# Substitutions in a minibinder against an Acinetobacter CdiI immunity protein domain

The target is a CdiI immunity protein domain-containing protein from Acinetobacter.

Target sequence: MYLMHIWTFKSMKEGESLFAYQIQKEFADILVSIFDQETLPLISDLSYVDYDLYSDRQLYQLINEFKKLIEIYTAFIDEISKIISFLEKAIECNEKILFDPFRESILGLNIFEFS

Starting binder sequence: SMSQKEKFEKLLKALKEKDDKAVSEAAKETGELKIAWAGVKRGKFTREEFEKEIEEILREIEAQ

The two are predicted to dock like this:
Amino acid sequence: MYLMHIWTFKSMKEGESLFAYQIQKEFADILVSIFDQETLPLISDLSYVDYDLYSDRQLYQLINEFKKLIEIYTAFIDEISKIISFLEKAIECNEKILFDPFRESILGLNIFEFS
Amino acid sequence: SMSQKEKFEKLLKALKEKDDKAVSEAAKETGELKIAWAGVKRGKFTREEFEKEIEEILREIEAQ
Repeated sequence: MYLMHIWTFKSMKEGESLFAYQIQKEFADILVSIFDQETLPLISDLSYVDYDLYSDRQLYQLINEFKKLIEIYTAFIDEISKIISFLEKAIECNEKILFDPFRESILGLNIFEFS
Repeated sequence: SMSQKEKFEKLLKALKEKDDKAVSEAAKETGELKIAWAGVKRGKFTREEFEKEIEEILREIEAQ
């Protein structure tokens, strides 16, 4: 299970998820399998073994990378569009995006609410 | 089982040895510092700030 959070740090030890989005499993599997550091450097760093945090200018670059994926993964246009909208929301909130590959409720979310 | 003190001691050791895989694993065991480590990797926090925070936590644990 692979979640995106609009994440805010209260301190280094404390933060919270303001909003969450569960990435469709089939597309999440594609994302973590992509390795193209030249074209997709931010997406290429995504994995199921760690958290990945993006902020500031990286959010704009991440949106551009997802837009490139629309042309490649046309079956997932709707999913990619939702991901882009979620990234845009983080920019509007002036917050971070956290990719969370773990099933734990460490961020206070019930992951069974998303299908 | 590992105490909270032992978890942060393990994390501090891994950080000082510059073993980033060990830091990632140890940070996961601490709970909320696992997300802080993601911030260090992306330049949101410095390694020095992260180390100082761990040392302060250990000082607080030992003061109990």

All structures and binding outcomes here are computational predictions, and none has been measured.

## Helix 4 and the loop before helix 3

Trial 1 is mutant I57K, and its predicted binding to the target is enhanced. The starting binder cannot be placed reliably on the target, and the new lysine in helix 4 has no steady partner there, so the contacts do not explain the gain. I57K is carried forward into the parent sequence, the best design so far, on which the next trial is built.

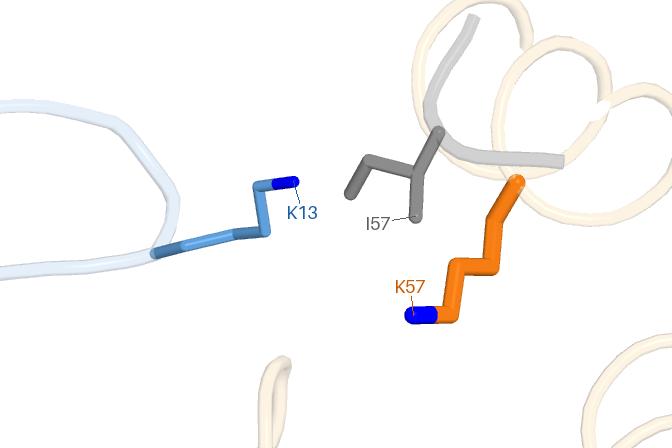
Close-up of I57K with target K13, showing the old side chain in gray, the new one in orange and the target in blue. Only one of the repeated predictions is pictured each time, with dashes for its possible hydrogen bonds; only those that persist from model to model count as bonds in the text.

Once E32Q is introduced in trial 2, the design becomes a weaker predicted binder. In the parent sequence, this loop glutamate only grazes target M12 and K13, yet with glutamine there is no well-defined complex. The two side chains are similar in size, so the negative charge near the target lysine may be what matters.

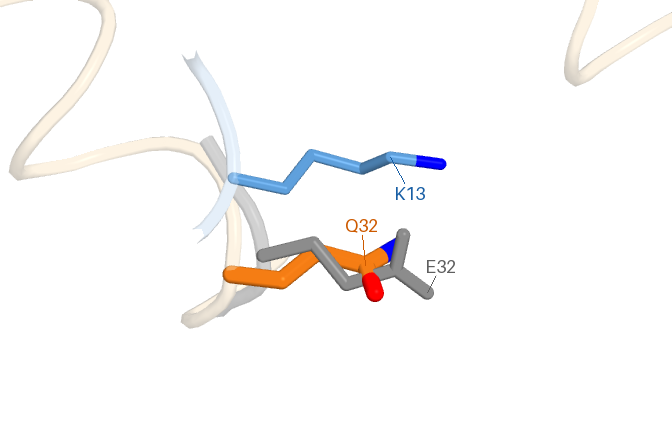
E32Q overlaid on the parent pose, with target K13.

In the presence of F50A, trial 3, modelled binding appears greatly diminished. The binder's F50 rests against target M12 from helix 4, and the alanine variant has no reliable placement. Methionine packs well against aromatic rings, and a methyl group probably cannot reach far enough to replace this one.

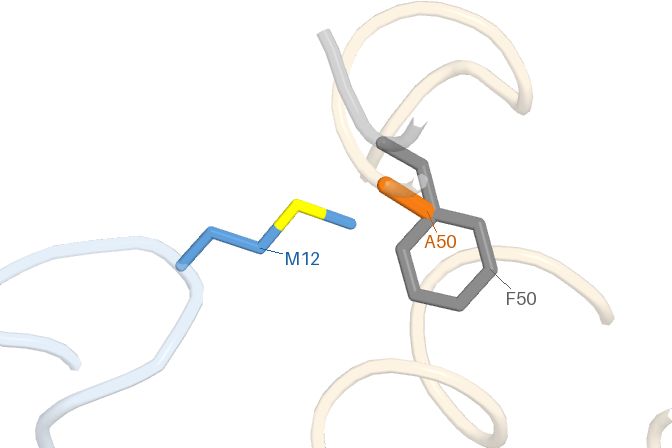
F50A beside target M12.

## Along helix 3

Against the target, K41M in trial 4 makes for a much worse predicted binder. The binder's K41 only brushes target Y51, but with methionine the docking becomes uncertain. So light a contact does not account for a loss this large.

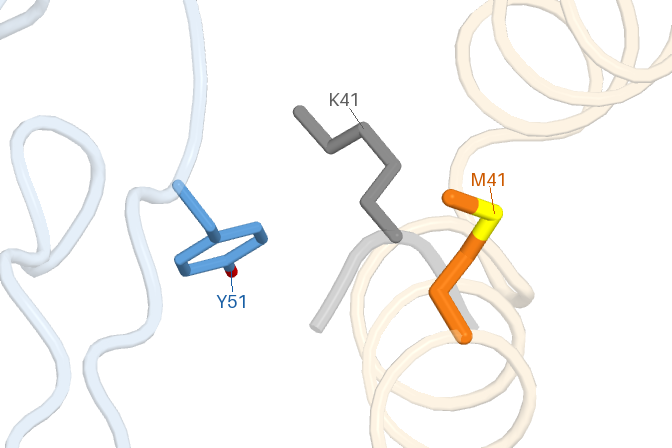
K41M with target Y51.

Trial 5 puts L33R on the binder, and computed binding is far down on the parent sequence. The leucine lies against target K13, whereas the arginine variant finds no settled position. A lysine's methylene groups offer a hydrophobic surface that suits leucine, and arginine would presumably bring two positive charges together.

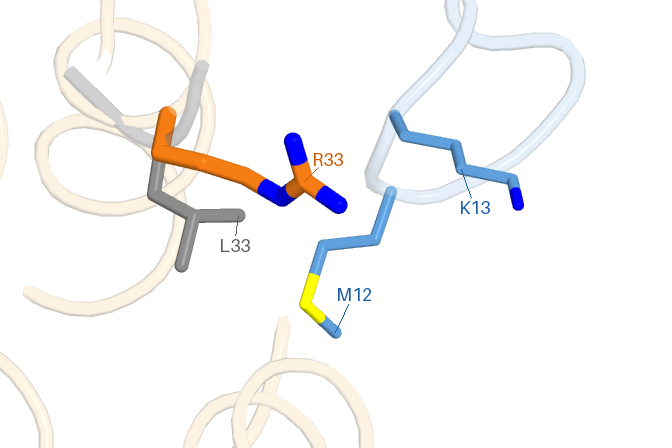
L33R with target M12 and K13.

Bearing the A38I substitution in trial 6, the binder is predicted to bind much less strongly. Its A38 sits against target Y51, and isoleucine leaves the complex poorly defined. The helix likely approaches the tyrosine too closely to admit a branched side chain.

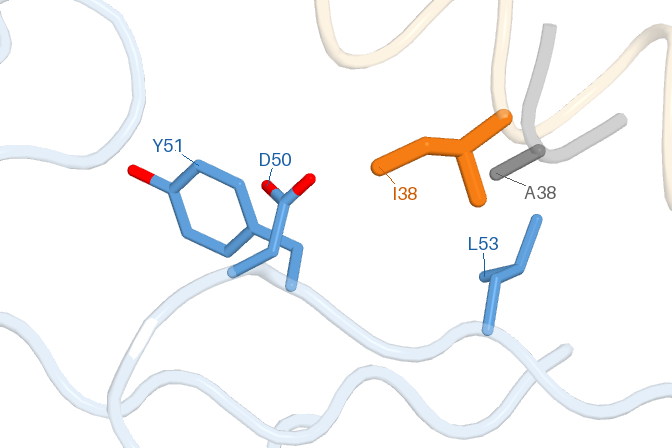
A38I with target D50, Y51 and L53.

## The loop after helix 3

Trial 7 is mutant F45M, whose predicted binding is sharply diminished. The binder's F45 nestles against target F9 and M12, and no dependable arrangement emerges with methionine. Methionine is also hydrophobic, which suggests that the ring contributes something more.

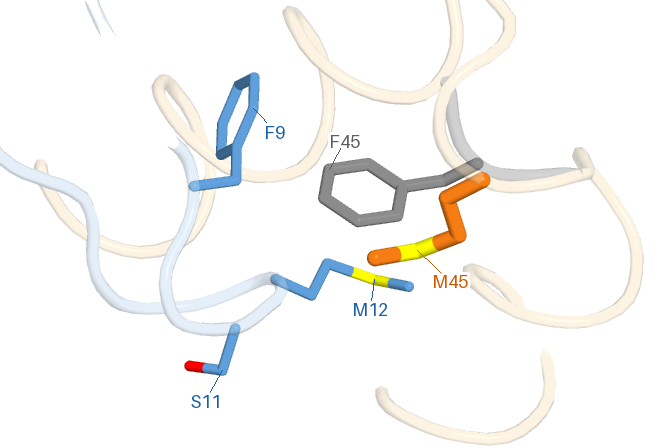
F45M superposed on the parent pose, with target F9, S11 and M12.

Once F45L is introduced in trial 8, the binder is expected to be far weaker. It gives up the same ring against target F9 and M12, and again cannot be placed with confidence. Taken together, the two substitutions point to a need for a broad, flat aromatic surface.

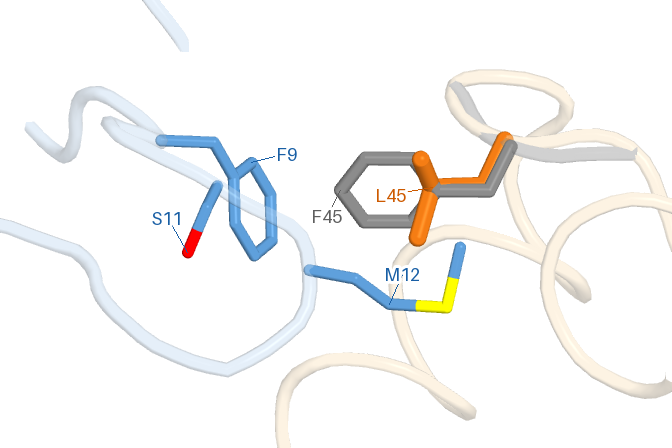
F45L superposed on the parent pose, with target F9, S11 and M12.

## Polar positions in and around helices 2 and 3

In the presence of S24N, trial 9, computed binding appears greatly diminished. The binder's S24, in helix 2, hydrogen bonds to target D50, while the asparagine variant has no clear binding mode. Asparagine can donate hydrogen bonds too, so the trouble may be its extra size and different geometry.

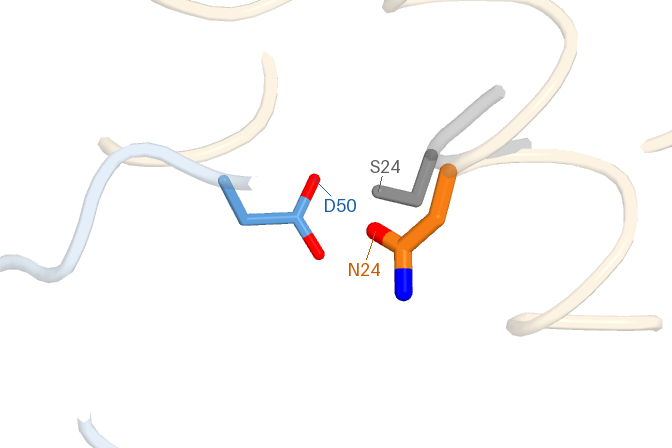
S24N overlaid on the parent pose, with target D50.

In trial 10, R42W makes for a worse predicted binder. The arginine extends from helix 3 to lie against target L53, Y54 and Q58, and with tryptophan the binder's position becomes uncertain. A rigid, neutral indole is probably a poor stand-in for a long, flexible, charged side chain.

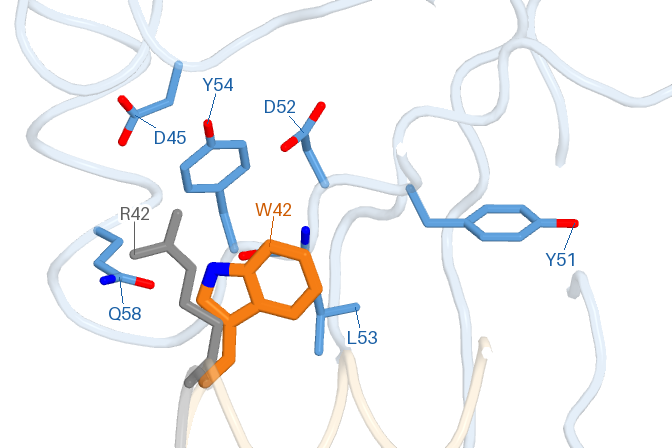
R42W overlaid on the parent pose, with target D45, Y51, D52, L53, Y54 and Q58.

With E32P on the binder in trial 11, modelled binding is down relative to the parent sequence. The glutamate's light touch on target M12 and K13 again gives way to an unresolved complex. Proline may constrain the loop, but loss of the negative charge is the simpler reading, since it also fits E32Q.

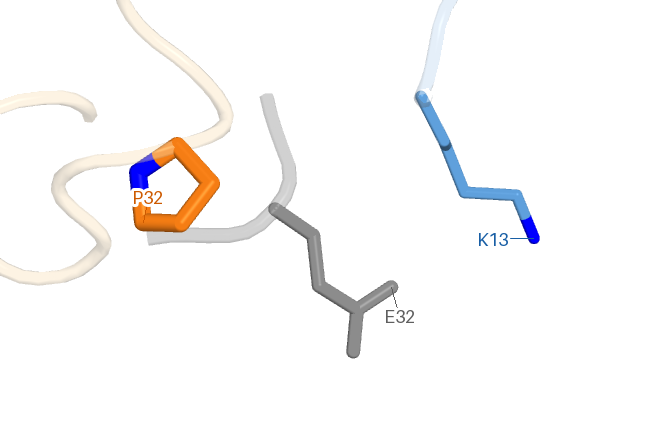
E32P superposed on the parent pose, with target K13.

## Around target D50 and Y51

Bearing K34V in trial 12, the binder is predicted to bind more strongly. The lysine in helix 3 both packs against target Y51 and hydrogen bonds to it, and valine keeps only the packing. A hydrogen bond from a flexible lysine may be worth little, while a compact hydrophobic group can meet the ring with less loss of freedom. K34V joins I57K in the parent sequence.

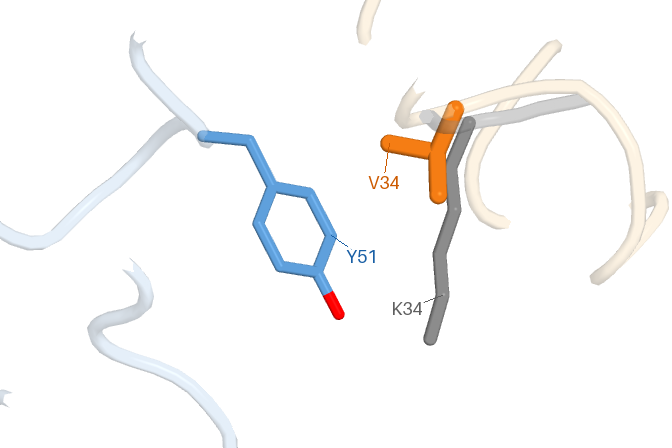
K34V beside target Y51.

Trial 13 is mutant S24E, and predicted binding is severely diminished. The serine's hydrogen bond to target D50 is replaced by two carboxylates close together. Elsewhere, binder E60 gains a salt bridge with target K13, and binder K44 loses its packing against target L53 and K96. Repulsion likely compounds the size problem suggested by S24N.

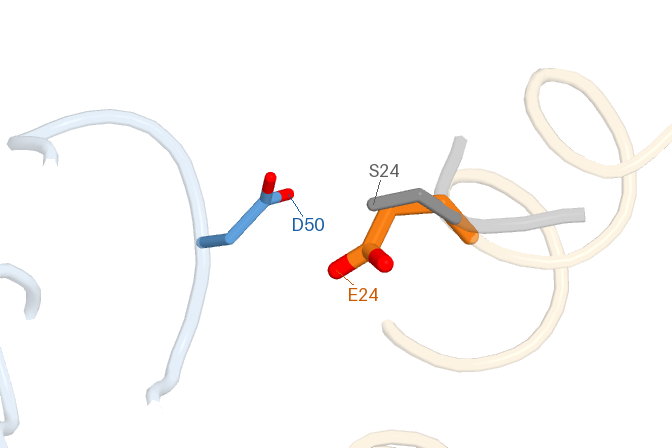
S24E beside target D50.

Once I35N is introduced in trial 14, the design becomes a far weaker binder in the prediction. The binder's I35 fits among target W7, F9, Y51 and L98, and the asparagine variant has no convincing placement. An amide in this aromatic and aliphatic cluster would probably shed water without finding enough hydrogen bonds in return.

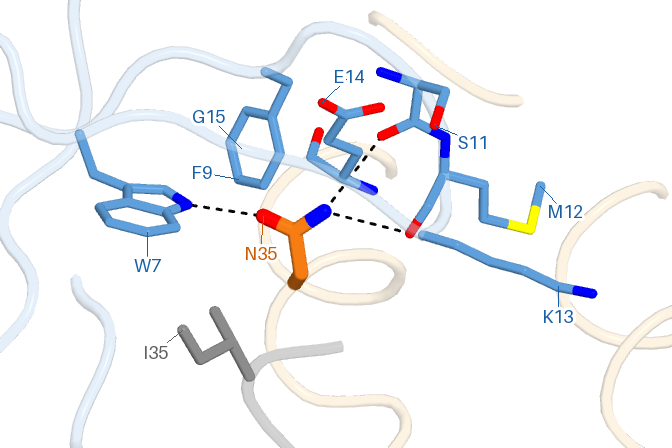
I35N with target W7, F9 and the stretch from S11 to G15.

## Charged side chains from helix 3 to helix 4

In the presence of R42K, trial 15, modelled binding appears diminished. In the current parent sequence, R42 lies against target D45, L53 and Y54, making a salt bridge with D45, a hydrogen bond to Y54 and a backbone hydrogen bond with Q58. Lysine keeps the salt bridge and the packing against L53 and Y54, but loses both hydrogen bonds. Charge alone seems to supply only part of what arginine offers.

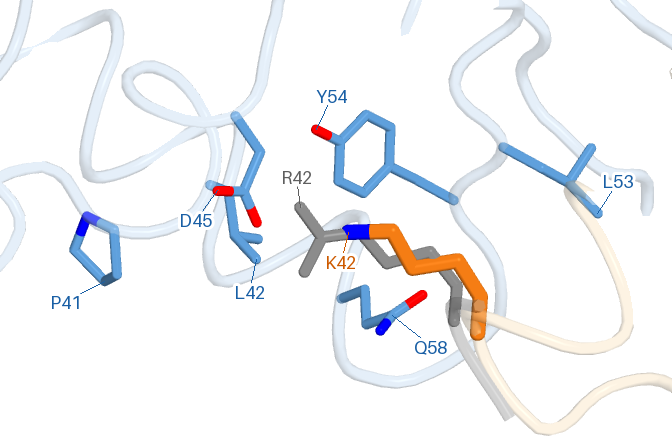
R42K with target P41, L42, D45, L53, Y54 and Q58.

In trial 16, E53W makes for a much worse predicted binder. This helix 4 glutamate rests against target M12 and K13 and forms a salt bridge with the lysine, whereas the tryptophan variant yields no trustworthy complex. The lost ion pair, the added bulk or both could be responsible.

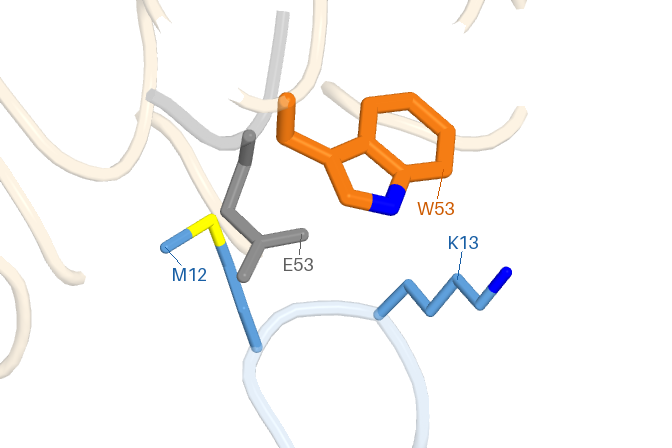
E53W with target M12 and K13.

Trial 17 puts K44A on the binder, and computed binding is far up on the parent sequence. The binder's loop lysine lies against target L53 and K96, which brings its charge close to that of K96. Alanine only skims target L53, S55 and K96, and binder R42 also loses its packing against target L53 and its hydrogen bond to target Y54. Relief of the repulsion apparently outweighs these losses. K44A is carried forward with K34V and I57K.

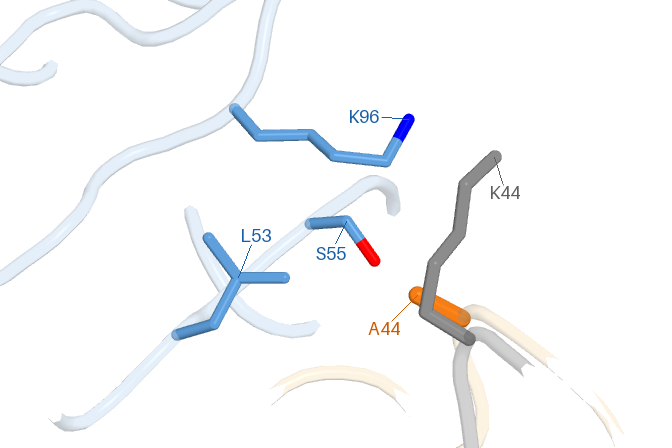
K44A with target L53, S55 and K96.

## Helix 3 opposite target L53

Bearing G39Y in trial 18, the binder is expected to bind much less strongly. The glycine scarcely meets target L53, while tyrosine packs against target F9, M12 and L53 and hydrogen bonds to target W7 and the backbone of E14. Binder K41 also gains a salt bridge with target D52, and binder R42 packs against target L53 and hydrogen bonds to its backbone.

Against this, binder K28 loses its salt bridge with target D50, and binder L33 and I35 lose their packing against target K13 and F9, respectively. The bulky ring may shift the binder out of its seat, trading established contacts for less useful ones.

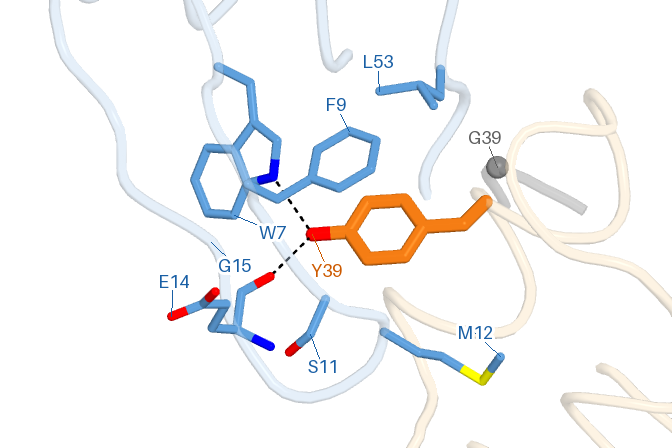
G39Y with target W7, F9, S11, M12, E14, G15 and L53.

Trial 19 is mutant R42L, and its predicted binding is greatly diminished. Leucine settles against target L53 and K96, giving up the arginine's salt bridge with target D45, packing against D45 and Y54, and backbone hydrogen bond with Q58. Binder A38 swaps target Y51 for L53, and binder F45 picks up target S11. Meanwhile, binder S24 loses its hydrogen bond to target D50, and binder I35 its packing against target L98. The arginine's polar contacts may therefore help hold the wider interface in register.

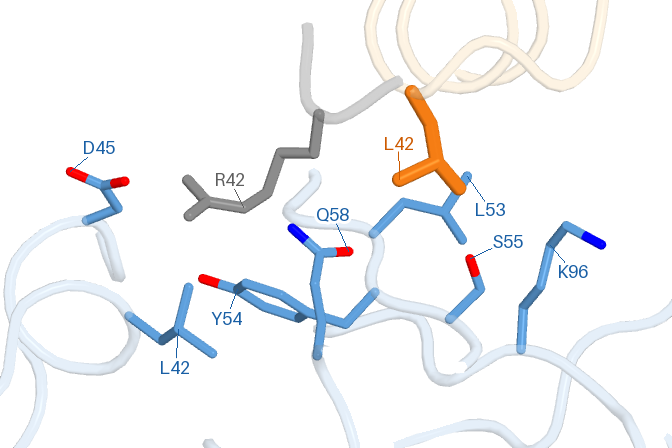
R42L with target L42, D45, L53, Y54, S55, Q58 and K96.

## The whole interface

The best design of the series is K34V+K44A+I57K. It has a confidently modelled interface and is predicted to bind far better than the starting sequence.

Its sequence: SMSQKEKFEKLLKALKEKDDKAVSEAAKETGELVIAWAGVKRGAFTREEFEKEIEEKLREIEAQ

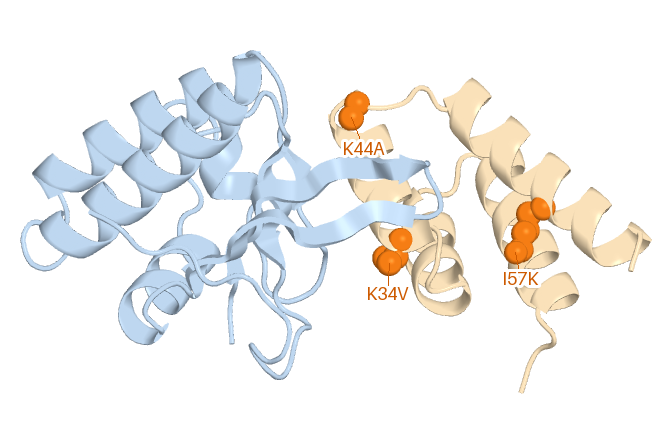
The whole complex, with the target in pale blue, the binder in pale orange and the side chains of K34V+K44A+I57K as orange spheres.

The predictions favor a hydrophobic center built on the binder's helix 3. Binder I35 fits among target W7, F9, Y51 and L98, while the compact V34 and A38 meet target Y51. Binder L33, A36, F45 and F50 gather around target M12, with aromatic rings preferred at 45 and 50. Binder positions 38 and 39 fare better small, even where a larger residue adds contacts.

Around that center, they favor polar side chains matched to the target's charges: a small serine at binder position 24 and a lysine at 28 for target D50, an arginine at 42 for target D45, and a glutamate at 53 for target K13. At binder position 44, beside target K96, a small neutral residue is preferred. The binder's E32, K41 and K57 also rank above the alternatives tried, although their contacts say little about why.

What the predictions disfavor is like charge near target D50, K96 and probably K13, a polar residue in the hydrophobic cluster, extra bulk where helix 3 lies close to the target, and the loss of either aromatic ring against target M12.